# Substitutions in a nanobody designed against a Burkholderiales Hpt domain-containing protein

The target was an Hpt domain-containing protein from Burkholderiales.

Target sequence: MSTTSQNGQGFTFLDVERALDQVGDVAALHEMLDMLQDSLERDVPKIAALLAEGNVKSANRLLHALKGFIPIFCIDALCDHVTRVETFSKTASAEDVTPLYAVLRNDLEKLQSDIDHYMG

Starting nanobody, numbered sequentially along the chain: QVQLVESGGGLVQAEGSLRLSCLVSGDTSNILAMGWYRQAPGKQREFVARINRDDIIRYADSVRGRFTISKDNSKKTLYLQMGSLQPEDTAVYYCRLSSSTTYWGQGTQVTVSS

The predicted pose of the binder on its target:
């Protein structure tokens, strides 16, 4: 009766079907998701810390890396959100970027939860 | 090569405590993260806790405040201290290690009776 995969239906931002299409096999996807999670665990709080220090240039550099990496794994809505904050951070002050990043951070943490769920 | 061996499971009354251990053998120089998952009868294996190479820790909502993950690098051991145990914590608990690939232990049974 039901033929729908629970992996794709149970996630907020993770797009398993897109990622498998790009990567080609499950073992490789798990490895790449572990690497993505490691990057998020390091960089998500670091971006906040850099903005708090006023160092928007370094925060932008980390946002730029994230913008380039996540389209493999994530629905367009999250990719677009990262792009908007990354683009704004090229010219805006840390003070102006900080509240926009706080909203993005909440979404990135939901992605981290999606990855944890998928990897179980 | 990495091998994981869990221990410390058992039968405990509700509100009790247990400490699980996961002994890691093999090459530990490239570990990205270690963690615990659990699987209750008839349920999917679910995330419990994770600690990464920078000691950043995350917990499932259902265990936050009751469970503590930690590691001892000199003993190559990952721990899960479980407190305020409830019958719904009954499951097989698995150690997971991420490096160049994913490793799982064989699991240790935790049974919480009322």
């Amino acid at each position: 009766m039901s033929t729908t995969s629970q992996n794709g239906q149970g996630f907020t931002f993770l797009d398993v079907e897109r990622a498998l299409d790009q990567v080609g096999d499950v073992a490789a996807l798990h490895e790449m998701l572990d690497m993505l999670q490691d990057s998020l665990e390091r960089d998500v709080p670091k971006i906040a810390a850099l903005l708090a220090e006023g160092n928007v240039k370094s925060a932008n550099r980390l946002l730029h890396a994230l913008k380039g990496f996540i389209p493999i794994f994530c629905i367009d809505a999250l990719c677009d959100h990262v792009t908007r904050v990354e683009t704004f951070s090229k010219t805006a002050s840390a003070e102006d970027v900080t509240p926009l990043y706080a909203v993005l951070r909440n979404d990135l943490e939901k992605l981290q939860s999606d990855i944890d769920h998928y990897m179980g | 090569q990495v091998q994981l061996v869990e221990s410390g499971g058992g039968l405990v009354q509700a509100e009790g405590s247990l400490r699980l251990s996961c002994l890691v053998s093999g090459d530990t120089s490239n570990i990205l993260a270690m963690g615990w998952y659990r699987q209750a009868p008839g349920k999917q294996r679910e995330f419990v806790a994770r600690i990464n190479r920078d000691d950043i820790i995350r917990y499932a909502d259902s265990v936050r405040g009751r469970f503590t993950i930690s590691k001892d690098n000199s003993k190559k051991t990952l721990y899960l201290q479980m407190g305020s145990l409830q019958p719904e914590d009954t499951a097989v608990y698995y150690c997971r290690l991420s490096s160049s690939t994913t490793y799982w232990g064989q699991g240790t049974q935790v049974t919480v009776s009322s």

All structures and binding changes came from computational modelling of the interface, and none was measured.

1. The first mutant changed R to S at position 53, in the nanobody's CDR2. R53 had formed a salt bridge with target D38 while lying near the like-charged target R42. Swapped into the starting sequence, the substitution was predicted to impair binding severely. No reliable bound structure emerged, but losing the salt bridge presumably outweighed any relief from repulsion.

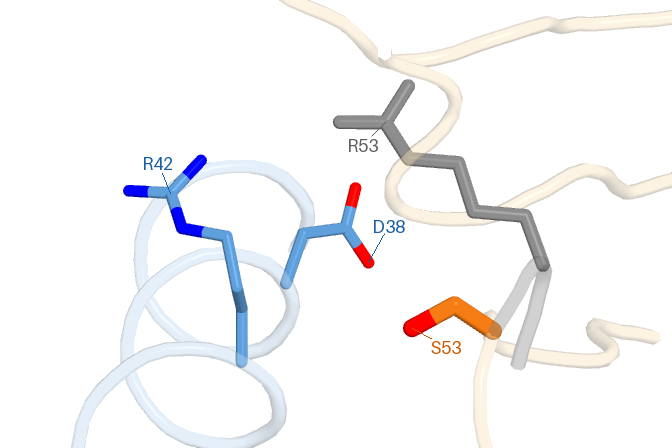
R to S at position 53, with the old side chain in gray, the new one in orange, and target D38 and R42 in blue. Each close-up shows one of several predicted models, with close polar atoms joined by dashes; the discussion ignores those that don't recur across predictions.

2. R to Y at position 58 replaced a CDR2 arginine that had formed salt bridges with target E41 and D116. Edited this way, the nanobody was expected to bind much less strongly. Its placement was uncertain. A neutral tyrosine probably could not replace a charge that linked two acidic residues far apart in the target's sequence.

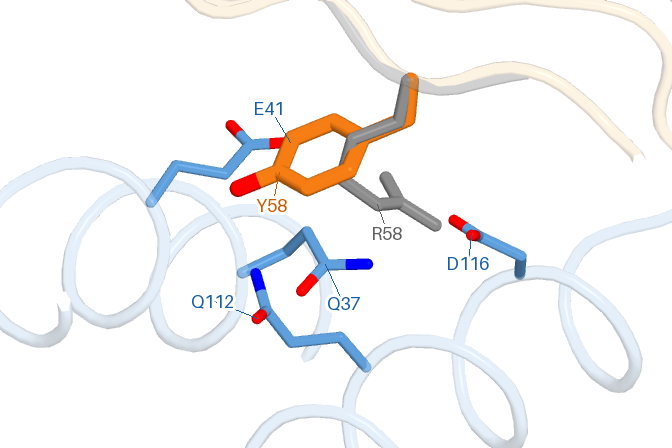
R to Y at position 58, overlaid on the parent complex near target E41 and D116.

3. N to H at position 52 altered a CDR2 residue that had rested against target E41 and hydrogen-bonded to it. Predicted affinity weakened sharply. The new contacts could not be established, though the larger ring may have fitted poorly where the amide had met the carboxylate.

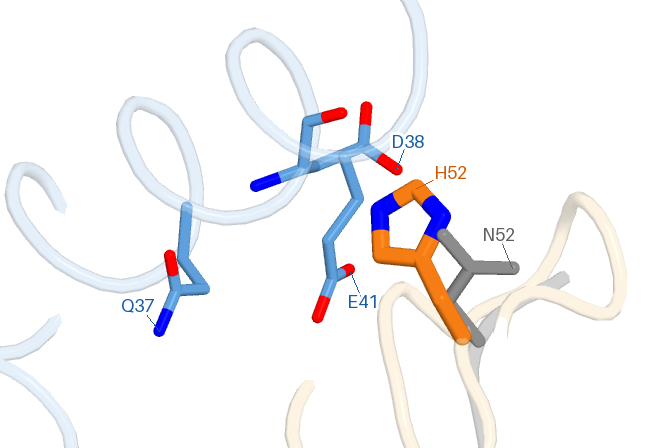
N to H at position 52, overlaid on the parent complex near target Q37, D38 and E41.

4. This mutant combined L to W at position 32 (CDR1), D to Q at position 54 (CDR2) and S to G at position 100 (CDR3). L32 had lain against target D34, D54 had made no consistent contact, and S100 had grazed target E31. With these substitutions, the modelled nanobody held the target far less firmly and had no well-defined position. Tryptophan may have crowded the interface, but its effect was not isolated.

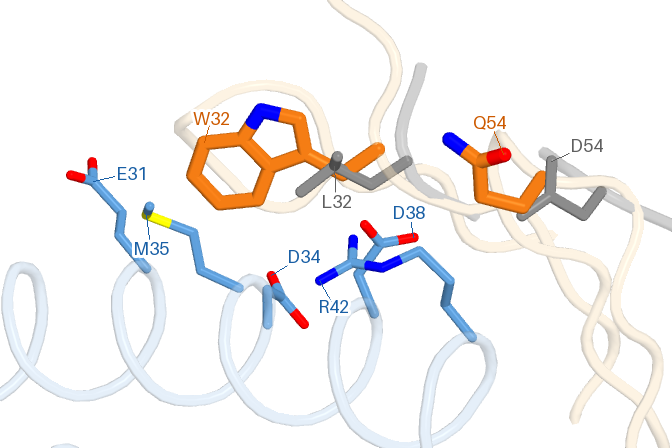
L to W at position 32 and D to Q at position 54, with target E31, D34, M35, D38 and R42.

5. R to F at position 58 put a nonpolar ring in place of the arginine bridging target E41 and D116. Relative to the parent sequence, this mutant was predicted to bind far worse. No dependable complex was obtained. Like tyrosine, phenylalanine would leave both carboxylates without this positive partner.

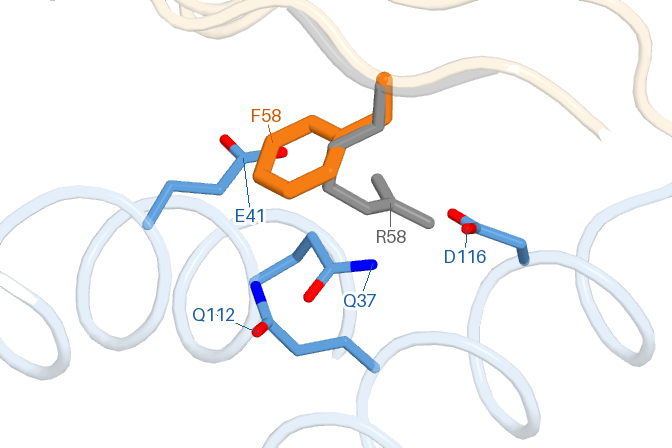
R to F at position 58, superposed on the parent complex beside target E41 and D116.

6. N to P at position 52 exchanged the amide that hydrogen-bonded to target E41 for proline. Introduced into the parent sequence, it greatly impaired computed binding and left the binding mode unresolved. Proline cannot donate that hydrogen bond and may also have distorted CDR2.

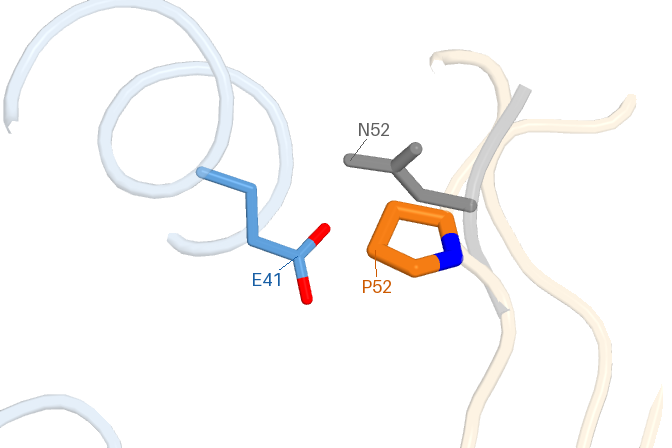
N to P at position 52, superposed on the parent complex beside target E41.

7. Three arginines changed together: R to K at position 53, R to K at position 58 and R to Y at position 96 (CDR3). R53 had paired with target D38, and R58 with target E41 and D116. R96 had paired with target D34 and contacted target M119. So edited, the nanobody was expected to bind much less strongly, and its contacts were undetermined. Either the lost charge at position 96 or the shorter reach of the lysines could have been responsible.

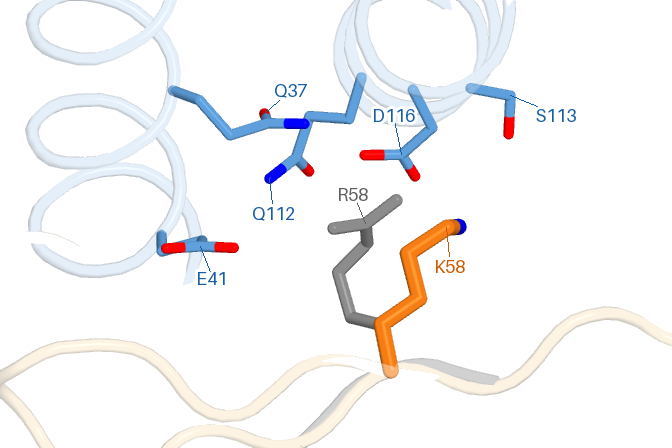
R to K at position 58, overlaid on the parent complex near target E41, Q112 and D116.

8. N to R at position 52 placed a positive charge where asparagine had hydrogen-bonded to target E41. Predicted affinity fell steeply, and no trustworthy arrangement was found. Although the neighbouring target surface was acidic, this site apparently needed a compact hydrogen-bonding group more than another charge.

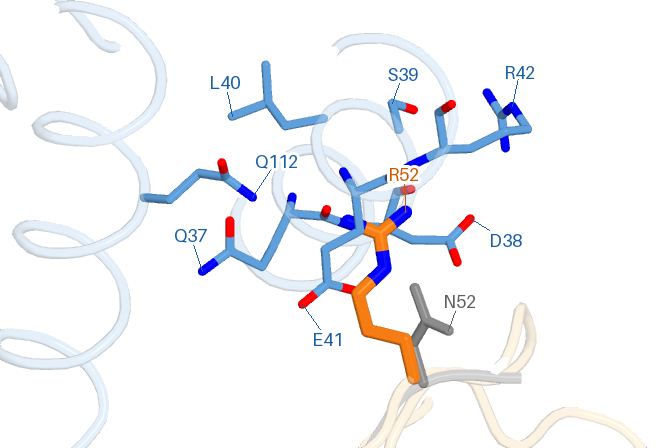
N to R at position 52, overlaid on the parent complex near target D38, E41 and R42.

9. R to I at position 58 put a branched hydrocarbon in place of the partner of target E41 and D116. With isoleucine, the modelled nanobody held the target far less firmly and could not be placed reliably. As with the aromatic substitutions, loss of both salt bridges was the likely cause.

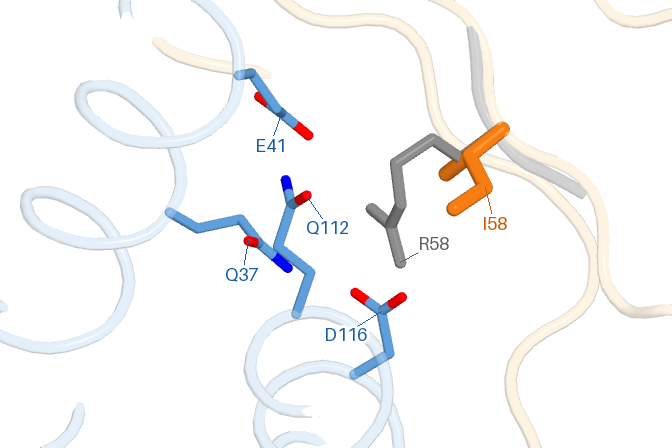
R to I at position 58, superposed on the parent complex beside target E41 and D116.

10. This mutant carried L to G at position 32, R to Y at position 58 and S to N at position 98 (CDR3). L32 and S98 had contacted target D34, the serine with a hydrogen bond, and R58 had bridged target E41 and D116. Relative to the parent sequence, predicted binding was far worse, with no clear bound geometry. The tyrosine had been damaging alone and could have accounted for the result.

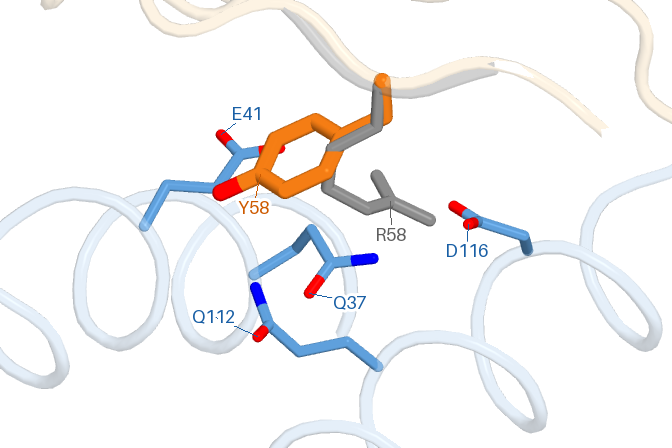
R to Y at position 58, overlaid on the parent complex near target Q37, E41, Q112 and D116.

11. S to D at position 98 replaced the hydroxyl that hydrogen-bonded to target D34. Swapped into the parent sequence, aspartate was predicted to impair binding heavily. The structure was uncertain, but repulsion between adjacent carboxylates was a plausible cause.

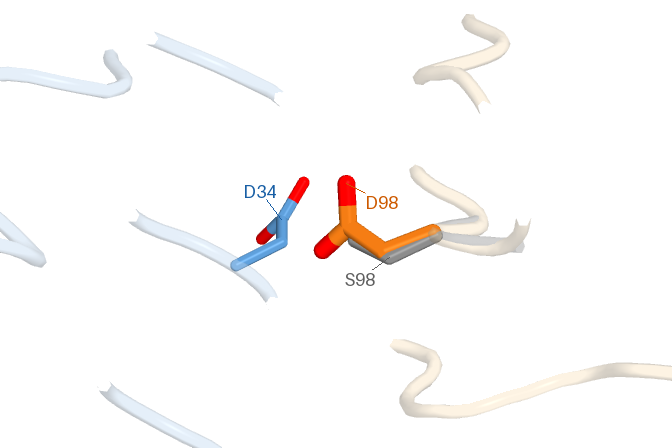
S to D at position 98, superposed on the parent complex beside target D34.

12. I to V at position 56 removed one carbon from a CDR2 side chain that had leaned on target E41. Trimmed this way, the nanobody was expected to bind much less strongly. No reliable complex emerged, and the original contact did not readily explain so large an effect.

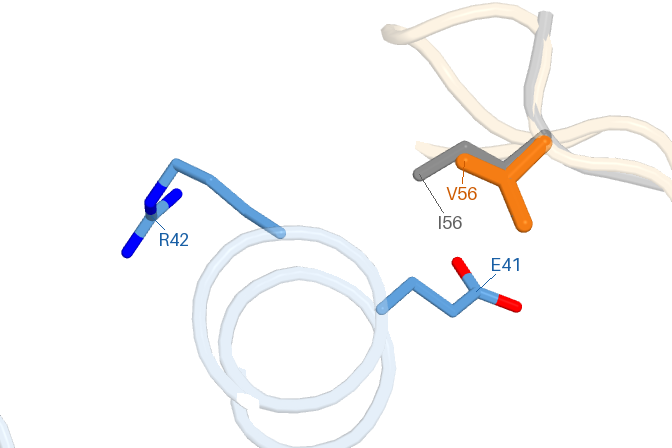
I to V at position 56, overlaid on the parent complex near target E41 and R42.

13. R to K at position 50 changed a CDR2 residue that had formed salt bridges with target D34 and E41 and lain against target Q37. Predicted affinity improved, and the mutant became the parent sequence. K50 kept the bridge to target E41 and exchanged target D34 for D116, while nanobody S98 lost its hydrogen bond to target D34. The new pairing may have suited this arrangement better, although the contacts alone did not show why.

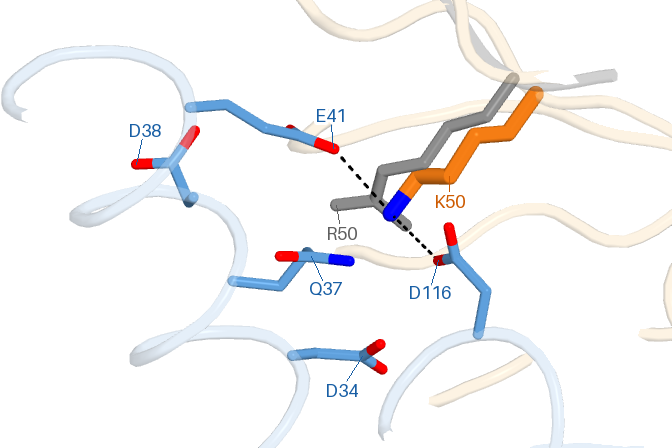
R to K at position 50, with target D34, Q37, D38, E41 and D116.

14. R to S at position 53 was tested in the new parent sequence, where R53 still paired with target D38 close to target R42. With serine, the modelled nanobody held the target far less firmly. Its placement was again unresolved, and the salt bridge apparently still mattered alongside nanobody K50.

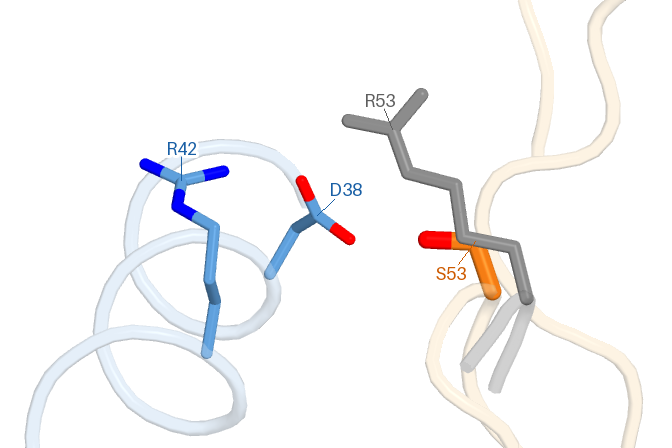
R to S at position 53, superposed on the parent complex beside target D38 and R42.

15. This mutant combined L to I at position 32, S to G at position 98 and S to R at position 100. L32 had contacted target D34 and D38, S98 had rested on target D34, and S100 had only brushed target E31. Relative to the parent sequence, it was predicted to bind far better, and all three substitutions were carried forward. I32 lay against target D34 and M35, R100 settled against target E31, and G98 scarcely reached target D34. In CDR2, N52 gained a hydrogen bond to target D38, I56 met target R42, and K50 pressed against target E41 but lost its bridge to target D116. Broader packing along the target helix may have explained the gain, which could not be assigned to any one substitution.

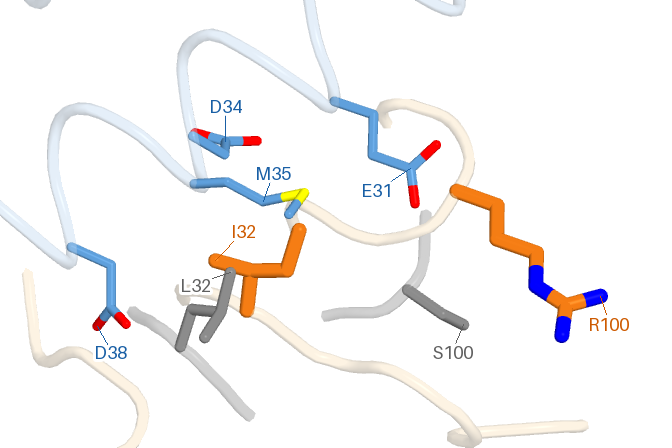
L to I at position 32 and S to R at position 100, with target E31, D34, M35 and D38.

16. R to Q at position 53 was combined with I to T at position 57 (CDR2) and R to T at position 100. R53 had paired with target D38, I57 had made no lasting contact, and R100 had lain against target E31. Placed in the parent sequence, these substitutions greatly impaired computed binding and gave no dependable structure. Removing two positive side chains from an acidic interface was a likely cause, though their effects were not separated.

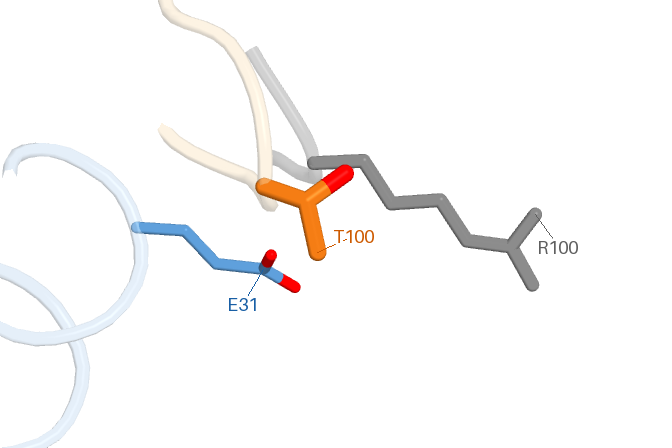
R to T at position 100, overlaid on the parent complex near target E31.

17. K to R at position 50 restored the starting residue where lysine had packed against target E41 and formed a salt bridge with it. So edited, the nanobody was expected to bind more strongly, and it became the parent sequence. R50 formed salt bridges with target D34, D38 and E41, hydrogen-bonded to the backbone of target D34, and lay against target Q37 and E41. Nanobody R53 lost its bridge to target D38, and nanobody D54 no longer sat near that like charge. The preference at position 50 had thus reversed, perhaps because the substitutions at positions 32, 98 and 100 let the broad guanidinium group reach more of the acidic patch.

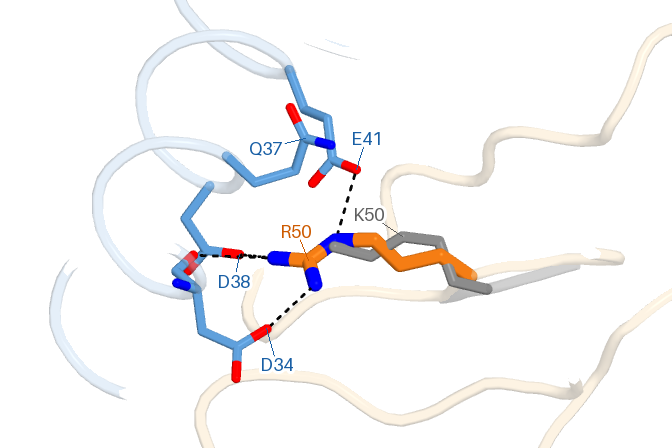
K to R at position 50, with target D34, Q37, D38 and E41.

18. This mutant carried N to D at position 52, D to K at position 54 and I to V at position 56. N52 had contacted target D38 and hydrogen-bonded to target E41, D54 had grazed target R42, and I56 had rested on target E41 and R42. Predicted affinity weakened sharply, and the parent sequence was retained. The new contacts were uncertain. Aspartate may have repelled target D38 and E41, and the valine had already been unfavourable alone in the starting sequence.

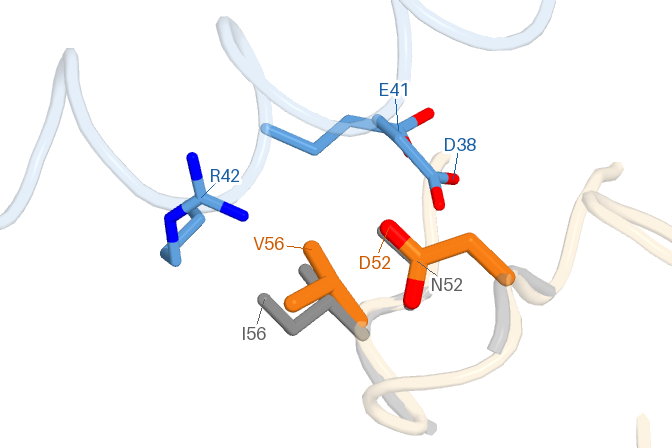
N to D at position 52 and I to V at position 56, overlaid on the parent complex near target D38, E41 and R42.

The best design was mutant 17, which was predicted to bind far better than the starting nanobody and had a confidently modelled interface. Its net substitutions were L to I at position 32, S to G at position 98 and S to R at position 100.

Final sequence: QVQLVESGGGLVQAEGSLRLSCLVSGDTSNIIAMGWYRQAPGKQREFVARINRDDIIRYADSVRGRFTISKDNSKKTLYLQMGSLQPEDTAVYYCRLGSRTTYWGQGTQVTVSS

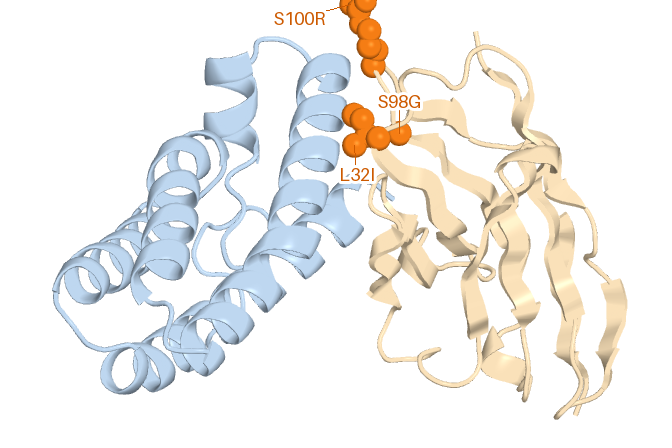
The final complex, with the target in pale blue, the nanobody in pale orange and side chains that differ from the start as orange spheres.

Overall, the predictions favoured positive side chains placed against target D34, D38, E41 and D116. Nanobody R50, R58 and R96 supplied the final salt bridges, although the choice between arginine and lysine at position 50 depended on the surrounding sequence. Every mutant lacking R53 fared much worse, but none was tested after its salt bridge disappeared.

Around these charges, the predictions favoured a compact neutral amide at position 52, isoleucine at position 56, and I32, G98 and R100 as a set. The unvaried framework residues Y37, R45, F47 and W104 covered the patch formed by target D116, M119 and G120. The models disfavoured uncharged replacements for R58, bulkier residues or proline at position 52, a shorter side chain at position 56, and an acidic residue at position 98, facing target D34.